# Sequence changes in a minibinder against a Uma2 family endonuclease

The starting design was a 94-residue minibinder composed of strands, acidic loops and a helix. It had no reliably defined position on its target, a Uma2 family endonuclease from Cylindrospermopsis raciborskii, so its residues could not be assigned contacts. All structures and binding effects were computed rather than measured, and may be mistaken.

Target sequence: ENNIPPQVVFEILSPGNNNTEMDKKKLFYLKHGVEEYYVYDPDKISLEVSIRENNSFKEIENFTTWTSPRLKIRFDMSQDELVIYYPDGSNTLVFLVYS

Starting binder sequence: MARRRRVRVRIVTDDDGTDVPLQFDDDDDDGDVEGVLEINLDDDEYVVEFEDDDESVPIDIPAGSKEDAVEAFIAAFAAIQEAIRARRRARRRR

The two are predicted to dock like this:
């Protein structure tokens, strides 16, 4: 086991997740050097963004779009679903929602 | 113990066509945790991991460049989101 800890983690919630388990995972990732921690709830269409500052995560609040500092991809919450843009500004066909 | 659901992600790349089948089928839900995608960009060995259910079965997607790893990450996320959207359509009758 050589696991270099991930620098960016996206967690996608399912109906079975609970807040206590999520807090425990968040602390685990913080302890292991994760720089960006995202939690996406596809039922509520909400994205929690936590960025490492020193030894804690700082939660980014009140955003319509957010660009990952490490990945340079942009998350757009202004649509009916989450839309993700590549670093060059193009978007993915899989995330575009019609209607 | 109900049947476990596996999340399948299809990664379509132009370079080598690497496909990692993650299939998301959620009708038989039992409190699954179903979408942790992890990426590390510091080395030439980029890995996207996915953890399914109570069984930690990571699926590693090696990539030859940072751009390929980012694309694999986005594709995995997109596939999971599409599977969830399909589930919502199936549960939502007219």
């Amino acid at each position: 086991e050589n696991n270099i800890p991930p620098q960016v983690v996206f967690e996608i919630l399912s109906p079975g997740n609970n807040n206590t388990e999520m807090d425990k995972k968040k602390l685990f990732y913080l302890k292991h050097g994760v720089e960006e921690y995202y939690v996406y709830d596809p039922d509520k269409i909400s994205l929690e963004v936590s960025i490492r500052e020193n030894n804690s995560f700082k939660e980014i609040e009140n955003f319509t779009t957010w660009t990952s500092p490490r990945l340079k991809i942009r998350f757009d919450m202004s649509q009916d679903e989450l839309v993700i843009y590549y670093p060059d500004g193009s978007n993915t066909l899989v995330f575009l929602v019609y209607s | 113990m109900a049947r476990r659901r596996r999340v399948r992600v299809r990664i379509v790349t132009d370079d080598d066509g690497t496909d990692v089948p993650l299939q998301f089928d959620d009708d038989d839900d039992d409190g699954d945790v179903e979408g942790v995608l992890e990426i590390n960009l510091d080395d030439d060995e980029y890995v996207v991991e996915f953890e399914d259910d109570d069984e930690s079965v990571p699926i590693d997607i090696p990539a030859g460049s940072k751009e390929d790893a980012v694309e694999a990450f986005i594709a995995a996320f997109a596939a999971i989101q599409e599977a969830i959207r399909a589930r919502r359509r199936a549960r939502r009758r007219r």

Each variant was made from the best binder so far, termed the incumbent.

## 1. Variant E55G

E55G removed an acidic side chain from a binder loop. The variant's predicted association with the target was on par with that of the incumbent, which was retained. No defined binding mode emerged.

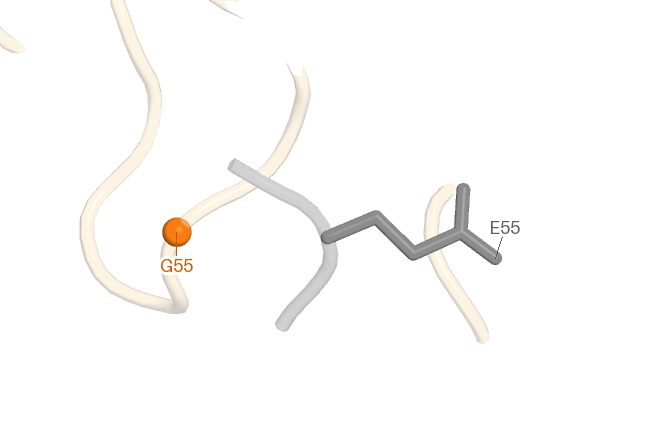
E55G, with the old binder overlaid on the new pose, the old side chain gray and the new orange; target residues, otherwise blue, are too distant to appear. The close-ups each come from a single predicted structure, whose polar contacts are dashed; some don't hold up in repeat predictions, and the text doesn't count them.

## 2. Variant V33Q, E71D, R88K

V33Q made a loop position polar, while E71D and R88K shortened two helix side chains without altering their charges. The modelled interaction was essentially unaffected. Placement remained uncertain, and the changes were dropped.

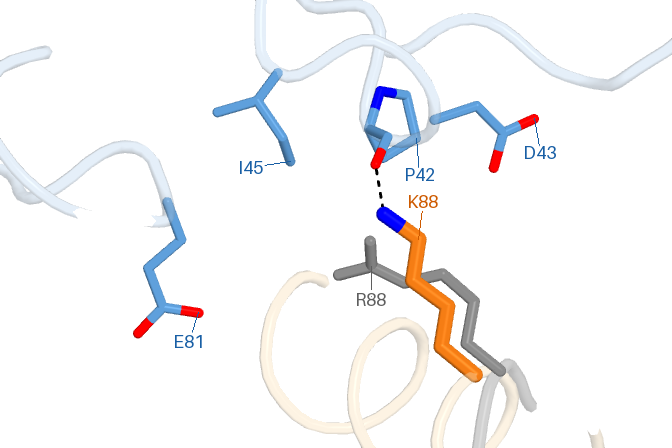
R88K with target Pro42, Asp43, Ile45 and Glu81.

## 3. Variant G31L, E34D, Q81M

G31L added bulk to a loop, E34D shortened an acid in the third strand, and Q81M replaced a helix amide with a nonpolar group. Predicted binding became neither stronger nor weaker. The binder still lacked a settled position, and the incumbent stood.

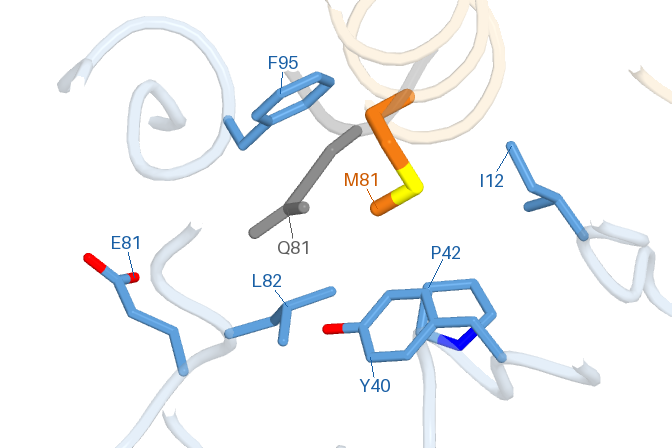
Q81M with target Ile12, Tyr40, Glu81 and Leu82.

## 4. Variant L37M

L37M exchanged a branched hydrophobic side chain in the third strand for a more flexible one. Affinity was expected to stay about the same. This conservative change produced no credible interface and was not kept.

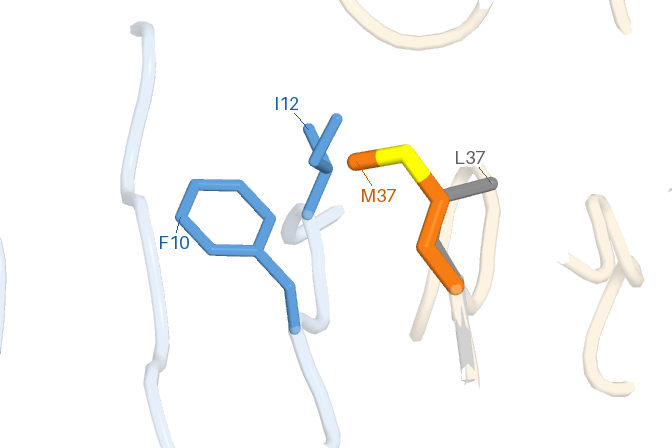
L37M with target Phe10 and Ile12.

## 5. Variant I39W, N40F, A78N

I39W and N40F placed adjacent aromatic residues in the third strand, and A78N added an amide to the helix. The combination was computed to be binding-neutral. The added aromatic surface did not anchor the binder, and the set was discarded.

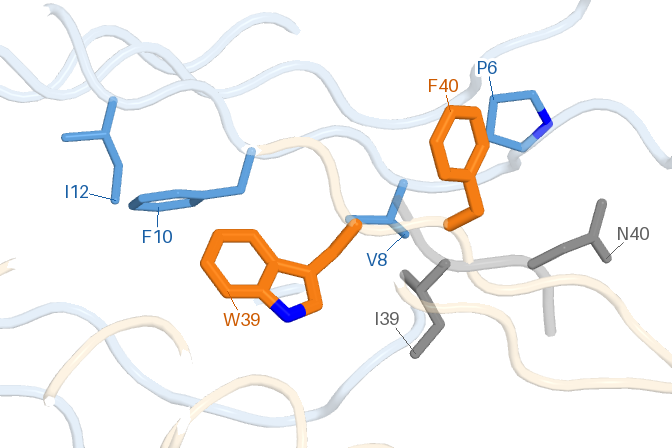
I39W and N40F with target Pro6, Val8, Phe10 and Ile12, the old binder overlaid on the new pose.

## 6. Variant A79V, Q81Y, R85Y

A79V, Q81Y and R85Y introduced a valine and two tyrosines into the helix. Predicted association was disfavored relative to the incumbent, which remained. Valine's low helix propensity may have contributed, but no dependable contacts were available to explain the result.

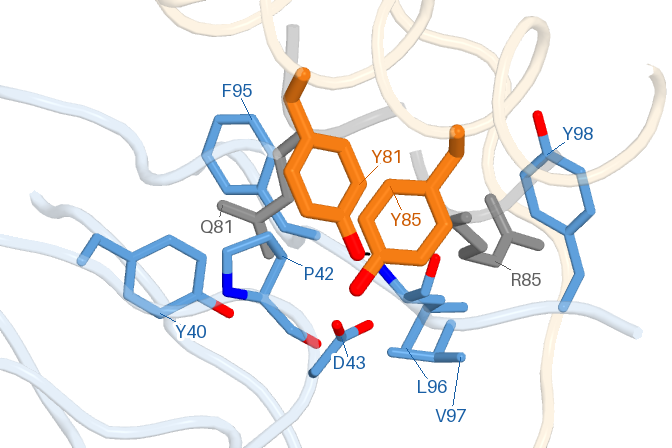
Q81Y and R85Y with target Tyr40, Pro42, Asp43 and Phe95 to Tyr98.

## 7. Variant V33T, I39K, A78M

V33T added a hydroxyl to a loop, I39K put a charge in the third strand, and A78M enlarged a helix residue. The modelled interaction suffered, and the variant was rejected. With its orientation unresolved, the loss could not be traced to any one change.

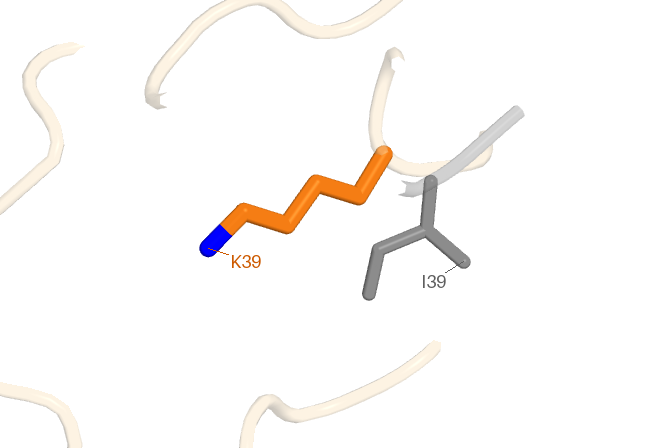
I39K, with the old binder overlaid on the new pose and no target residue near enough to draw.

## 8. Variant F73Q, I74P, F77I

F73Q and F77I removed two aromatic rings from the helix, and I74P placed a proline between those positions. The predicted effect was weaker binding, so none was kept. Proline may have disrupted the helix, although the complex was too uncertain to distinguish this from loss of the rings.

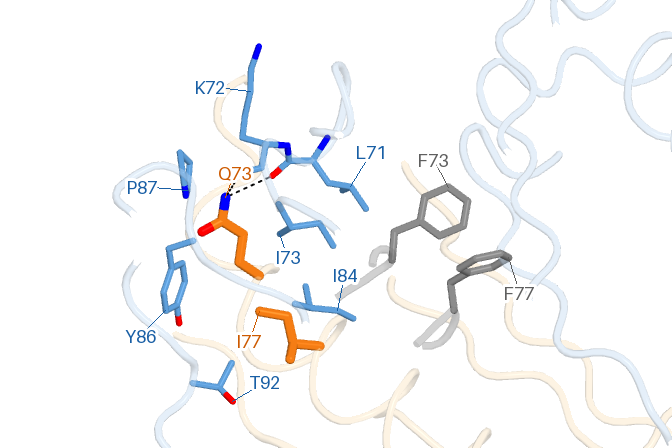
F77I and F73Q with target Leu71, Ile73, Ile84 and Tyr86, the old binder overlaid on the new pose.

## 9. Variant E38K, E71D, I74D

E38K reversed a charge in the third strand, while E71D and I74D placed aspartates in the helix. Affinity was expected to decrease, and the incumbent stood. No clear interface formed; aspartate's poor fit within helices was one possible cause of the decline.

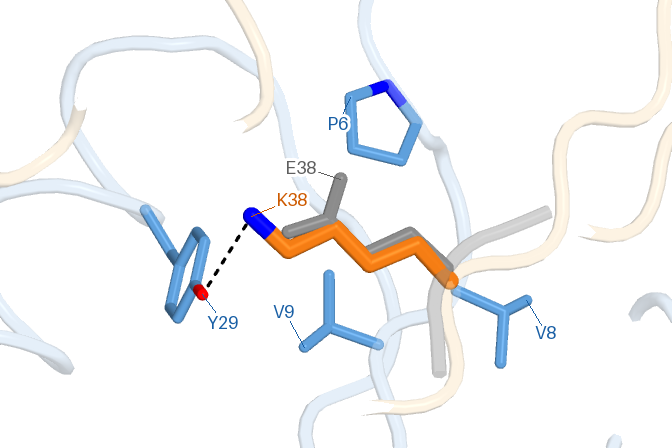
E38K with target Pro6, Val8, Val9 and Tyr29.

## 10. Variant E82Q

E82Q neutralized a helix side chain while preserving its size. The change made no appreciable difference to predicted binding. It left the binder's position undetermined and was not adopted.

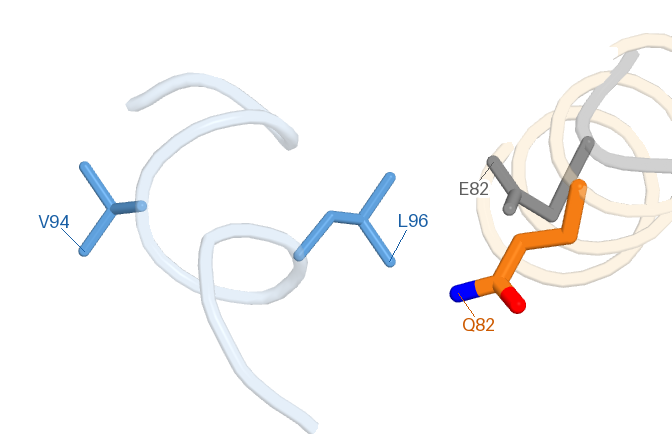
E82Q with target Val94 and Leu96.

## 11. Variant L37M, I74F, A78D

L37M recurred in the third strand, accompanied by an aromatic ring (I74F) and an acid (A78D) in the helix. Computed association was comparable to the incumbent's. The complex remained poorly defined, and the starting design was retained.

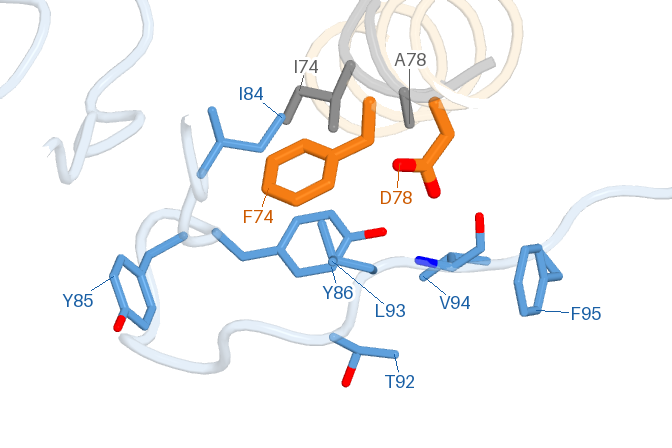
I74F and A78D with target Ile84, Tyr86, Thr92 and Val94.

## 12. Variant E34G

E34G removed the side chain of binder Glu34, a third-strand residue with no assignable partner. The modelled interaction benefited greatly, and the variant became the incumbent.

The binder now adopted a defined position, in which Gly34 only grazed target Ile12 and Ser14. Such light contact suggested that the gain came from removing an obstructive acidic group, or from backbone freedom that let the strand lie against the target. Either reading fitted the absence of improvement in variant 3, where aspartate had preserved the charge.

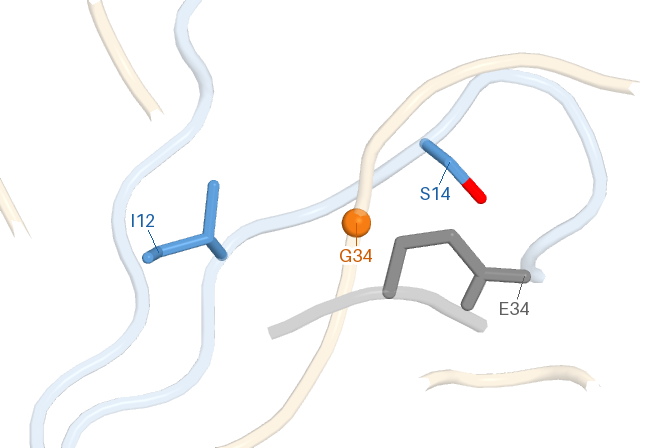
E34G with target Ile12 and Ser14.

## 13. Variant Q81R

Q81R put a longer, positive side chain in place of binder Gln81, which had hydrogen-bonded from the helix to target Glu81. Binding was predicted to weaken, and the change was rejected.

Arg81 bonded instead to the backbone of target Leu82. Binder Asn40 and Phe73 gained contacts, but binder Arg8 and Arg10 lost their backbone hydrogen bonds with target Val97 and Phe95, and binder Asp53 lost its bond to target Ser14. The disturbed strand pairing plausibly outweighed the gains.

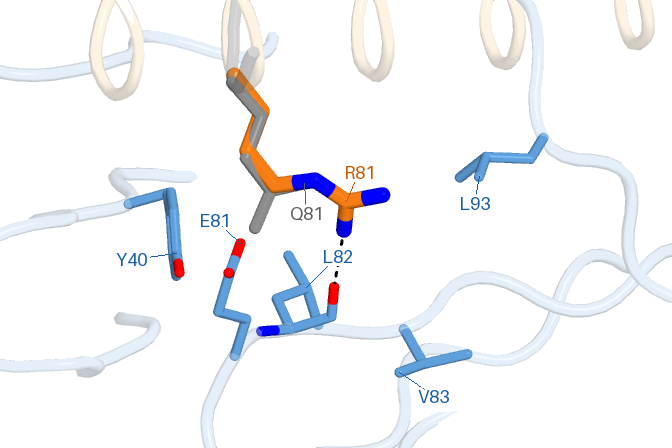
Q81R with target Tyr40, Glu81 and Leu82.

## 14. Variant E49R, I59L, A72V

E49R in the fourth strand, I59L in the fifth and A72V in the helix altered residues that had no persistent contact with the target. Affinity was expected to increase, and all three were carried forward.

The replacements made no lasting contact either. Elsewhere, binder Phe73 and Ile74 settled against target Leu71 and Ile73, respectively, while binder Val36 parted from target Glu11 and binder Leu41 from target Leu71. The helix may have become better seated on a hydrophobic surface, but no single change could be credited.

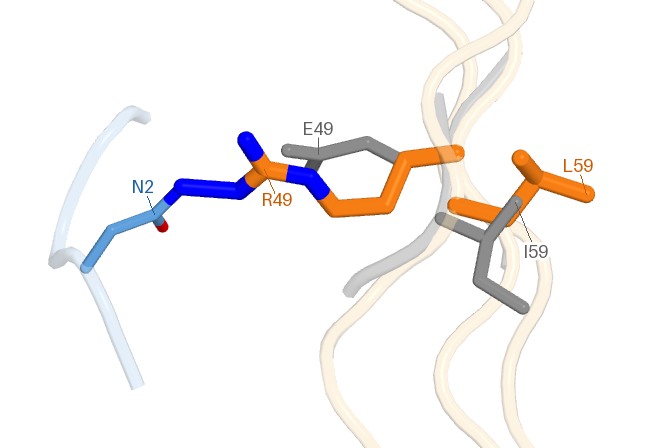
E49R and I59L with target Asn2.

## 15. Variant D15E, D29P, E38F

D15E and D29P altered loop residues without stable target partners. E38F replaced binder Glu38, which had rested against target Pro6 and hydrogen-bonded to target Tyr29. Predicted association was favored over the incumbent, which this variant replaced.

Phe38 gave up the hydrogen bond but packed against target Pro6, Val9 and Tyr29. Binder Val36 regained contact with target Glu11, and binder Asp53 no longer lay close to that like-charged residue. An aromatic ring probably suited the largely nonpolar patch better than a carboxylate, although the loop changes, still without partners, could have helped indirectly.

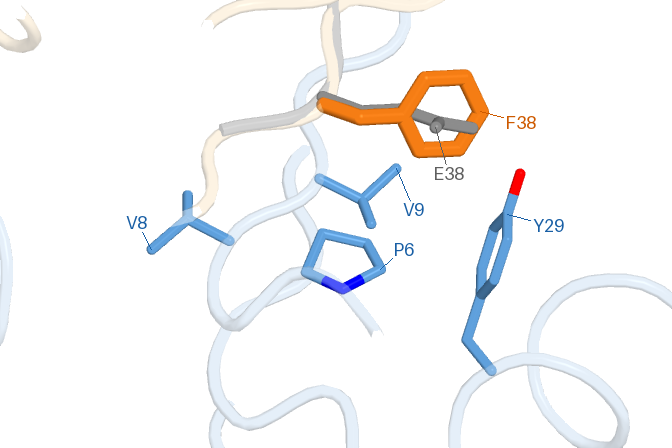
E38F with target Pro6, Val8, Val9 and Tyr29.

## 16. Variant V7M, V33I, Q81R

V7M altered a first-strand valine lying against target Leu96 and Tyr98, and V33I a loop valine that brushed target Leu13 and Ser14. Q81R replaced the glutamine, which by now hydrogen-bonded to target Tyr40 and touched target Glu81. The modelled interaction was largely unaffected, and the incumbent stayed.

Met7 retained only target Leu96, while Ile33 remained peripheral. Arg81 touched target Glu81 and again bonded to the backbone of target Leu82, and binder Phe77 lost contact with target Ile12. The first strand's pairing survived this time, perhaps explaining why arginine was tolerated here but not in variant 13.

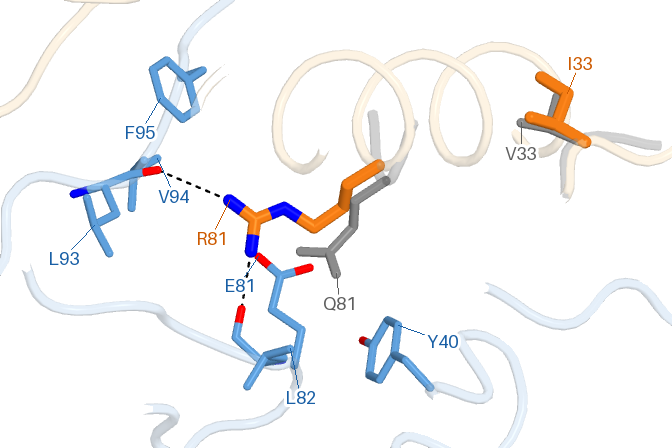
Q81R and V33I with target Tyr40, Glu81, Leu82 and Phe95.

## 17. Variant N40I, D42T, A78Y

N40I replaced a third-strand asparagine that bonded to the backbone of target Ile4 and touched target Pro6. D42T removed a loop aspartate that formed a salt bridge with target Arg70 and a backbone hydrogen bond to target Gln7, albeit near the target's like-charged Glu35. A78Y enlarged a helix alanine resting on target Val94. Predicted binding weakened, and the set was discarded.

Ile40 kept only the contact with target Pro6, Thr42 lay against target Ile4, and Tyr78 bonded to the backbone of target Ile84. Among other rearrangements, binder Phe73 separated from target Leu71 and Phe75. Lost polar anchors, a helix displaced by tyrosine, or both could have been responsible.

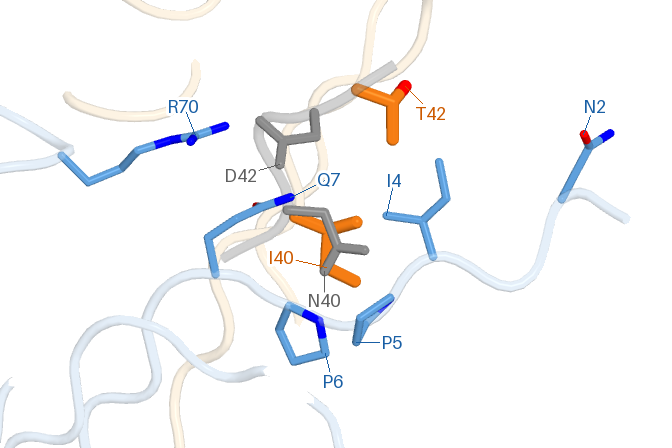
N40I and D42T with target Ile4, Pro6, Gln7 and Arg70.

## 18. Variant I39T

I39T put a smaller, polar residue in place of binder Ile39, which had packed against target Val8 and paired through its backbone with target Gln7 and Val8. Affinity was expected to fall sharply, and the change was rejected.

The binder shifted, leaving Thr39 against target Pro6. Backbone bonds to target Ile12 and Phe10 now came from binder Gly34 and Val36, and binder Gly35 lost its bond to the former. The strand appeared to have slipped by one residue, suggesting that isoleucine's hydrophobic packing had held it in register.

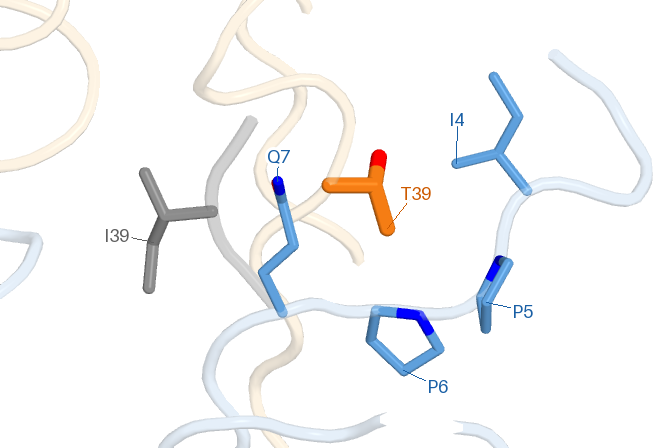
I39T with target Ile4, Pro5, Pro6 and Gln7, the old binder overlaid on the new pose.

## The final design and the target's preferences

Variant 15 was the best overall, with far stronger predicted binding than the start. It carried D15E, D29P, E34G, E38F, E49R, I59L and A72V.

Final binder sequence: MARRRRVRVRIVTDEDGTDVPLQFDDDDPDGDVGGVLFINLDDDEYVVRFEDDDESVPLDIPAGSKEDAVEVFIAAFAAIQEAIRARRRARRRR

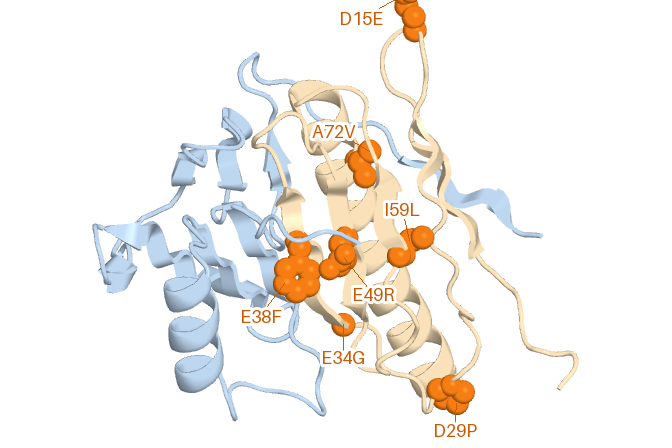
The final complex, with the target pale blue, the binder pale orange and side chains differing from the start as orange spheres.

The predictions favored a binder that paired with two target strands. Binder Gly35, Leu37 and Ile39 bonded along the target backbone from Gln7 to Ile12, while binder Arg8 and Arg10 paired with target Val97 and Phe95. The helix laid Phe73, Ile74 and Phe77 over a hydrophobic surface including target Phe10, Ile73 and Ile84. Binder Asp42, Arg85 and Arg88 added salt bridges to target Arg70, Glu81 and Asp43, respectively.

The clearest predicted preferences, each isolated by a single change, were for glycine rather than glutamate at binder position 34 and hydrophobic isoleucine rather than threonine at 39. Arginine offered no advantage over glutamine at 81. Grouped changes more tentatively favored an aromatic ring at 38, a hydrogen-bonding amide at 40, an acid at 42 and a small residue at 78. They also argued against proline or aspartate at 74, on the helix's hydrophobic face. Above all, the predictions favored keeping the strand pairing intact and in register.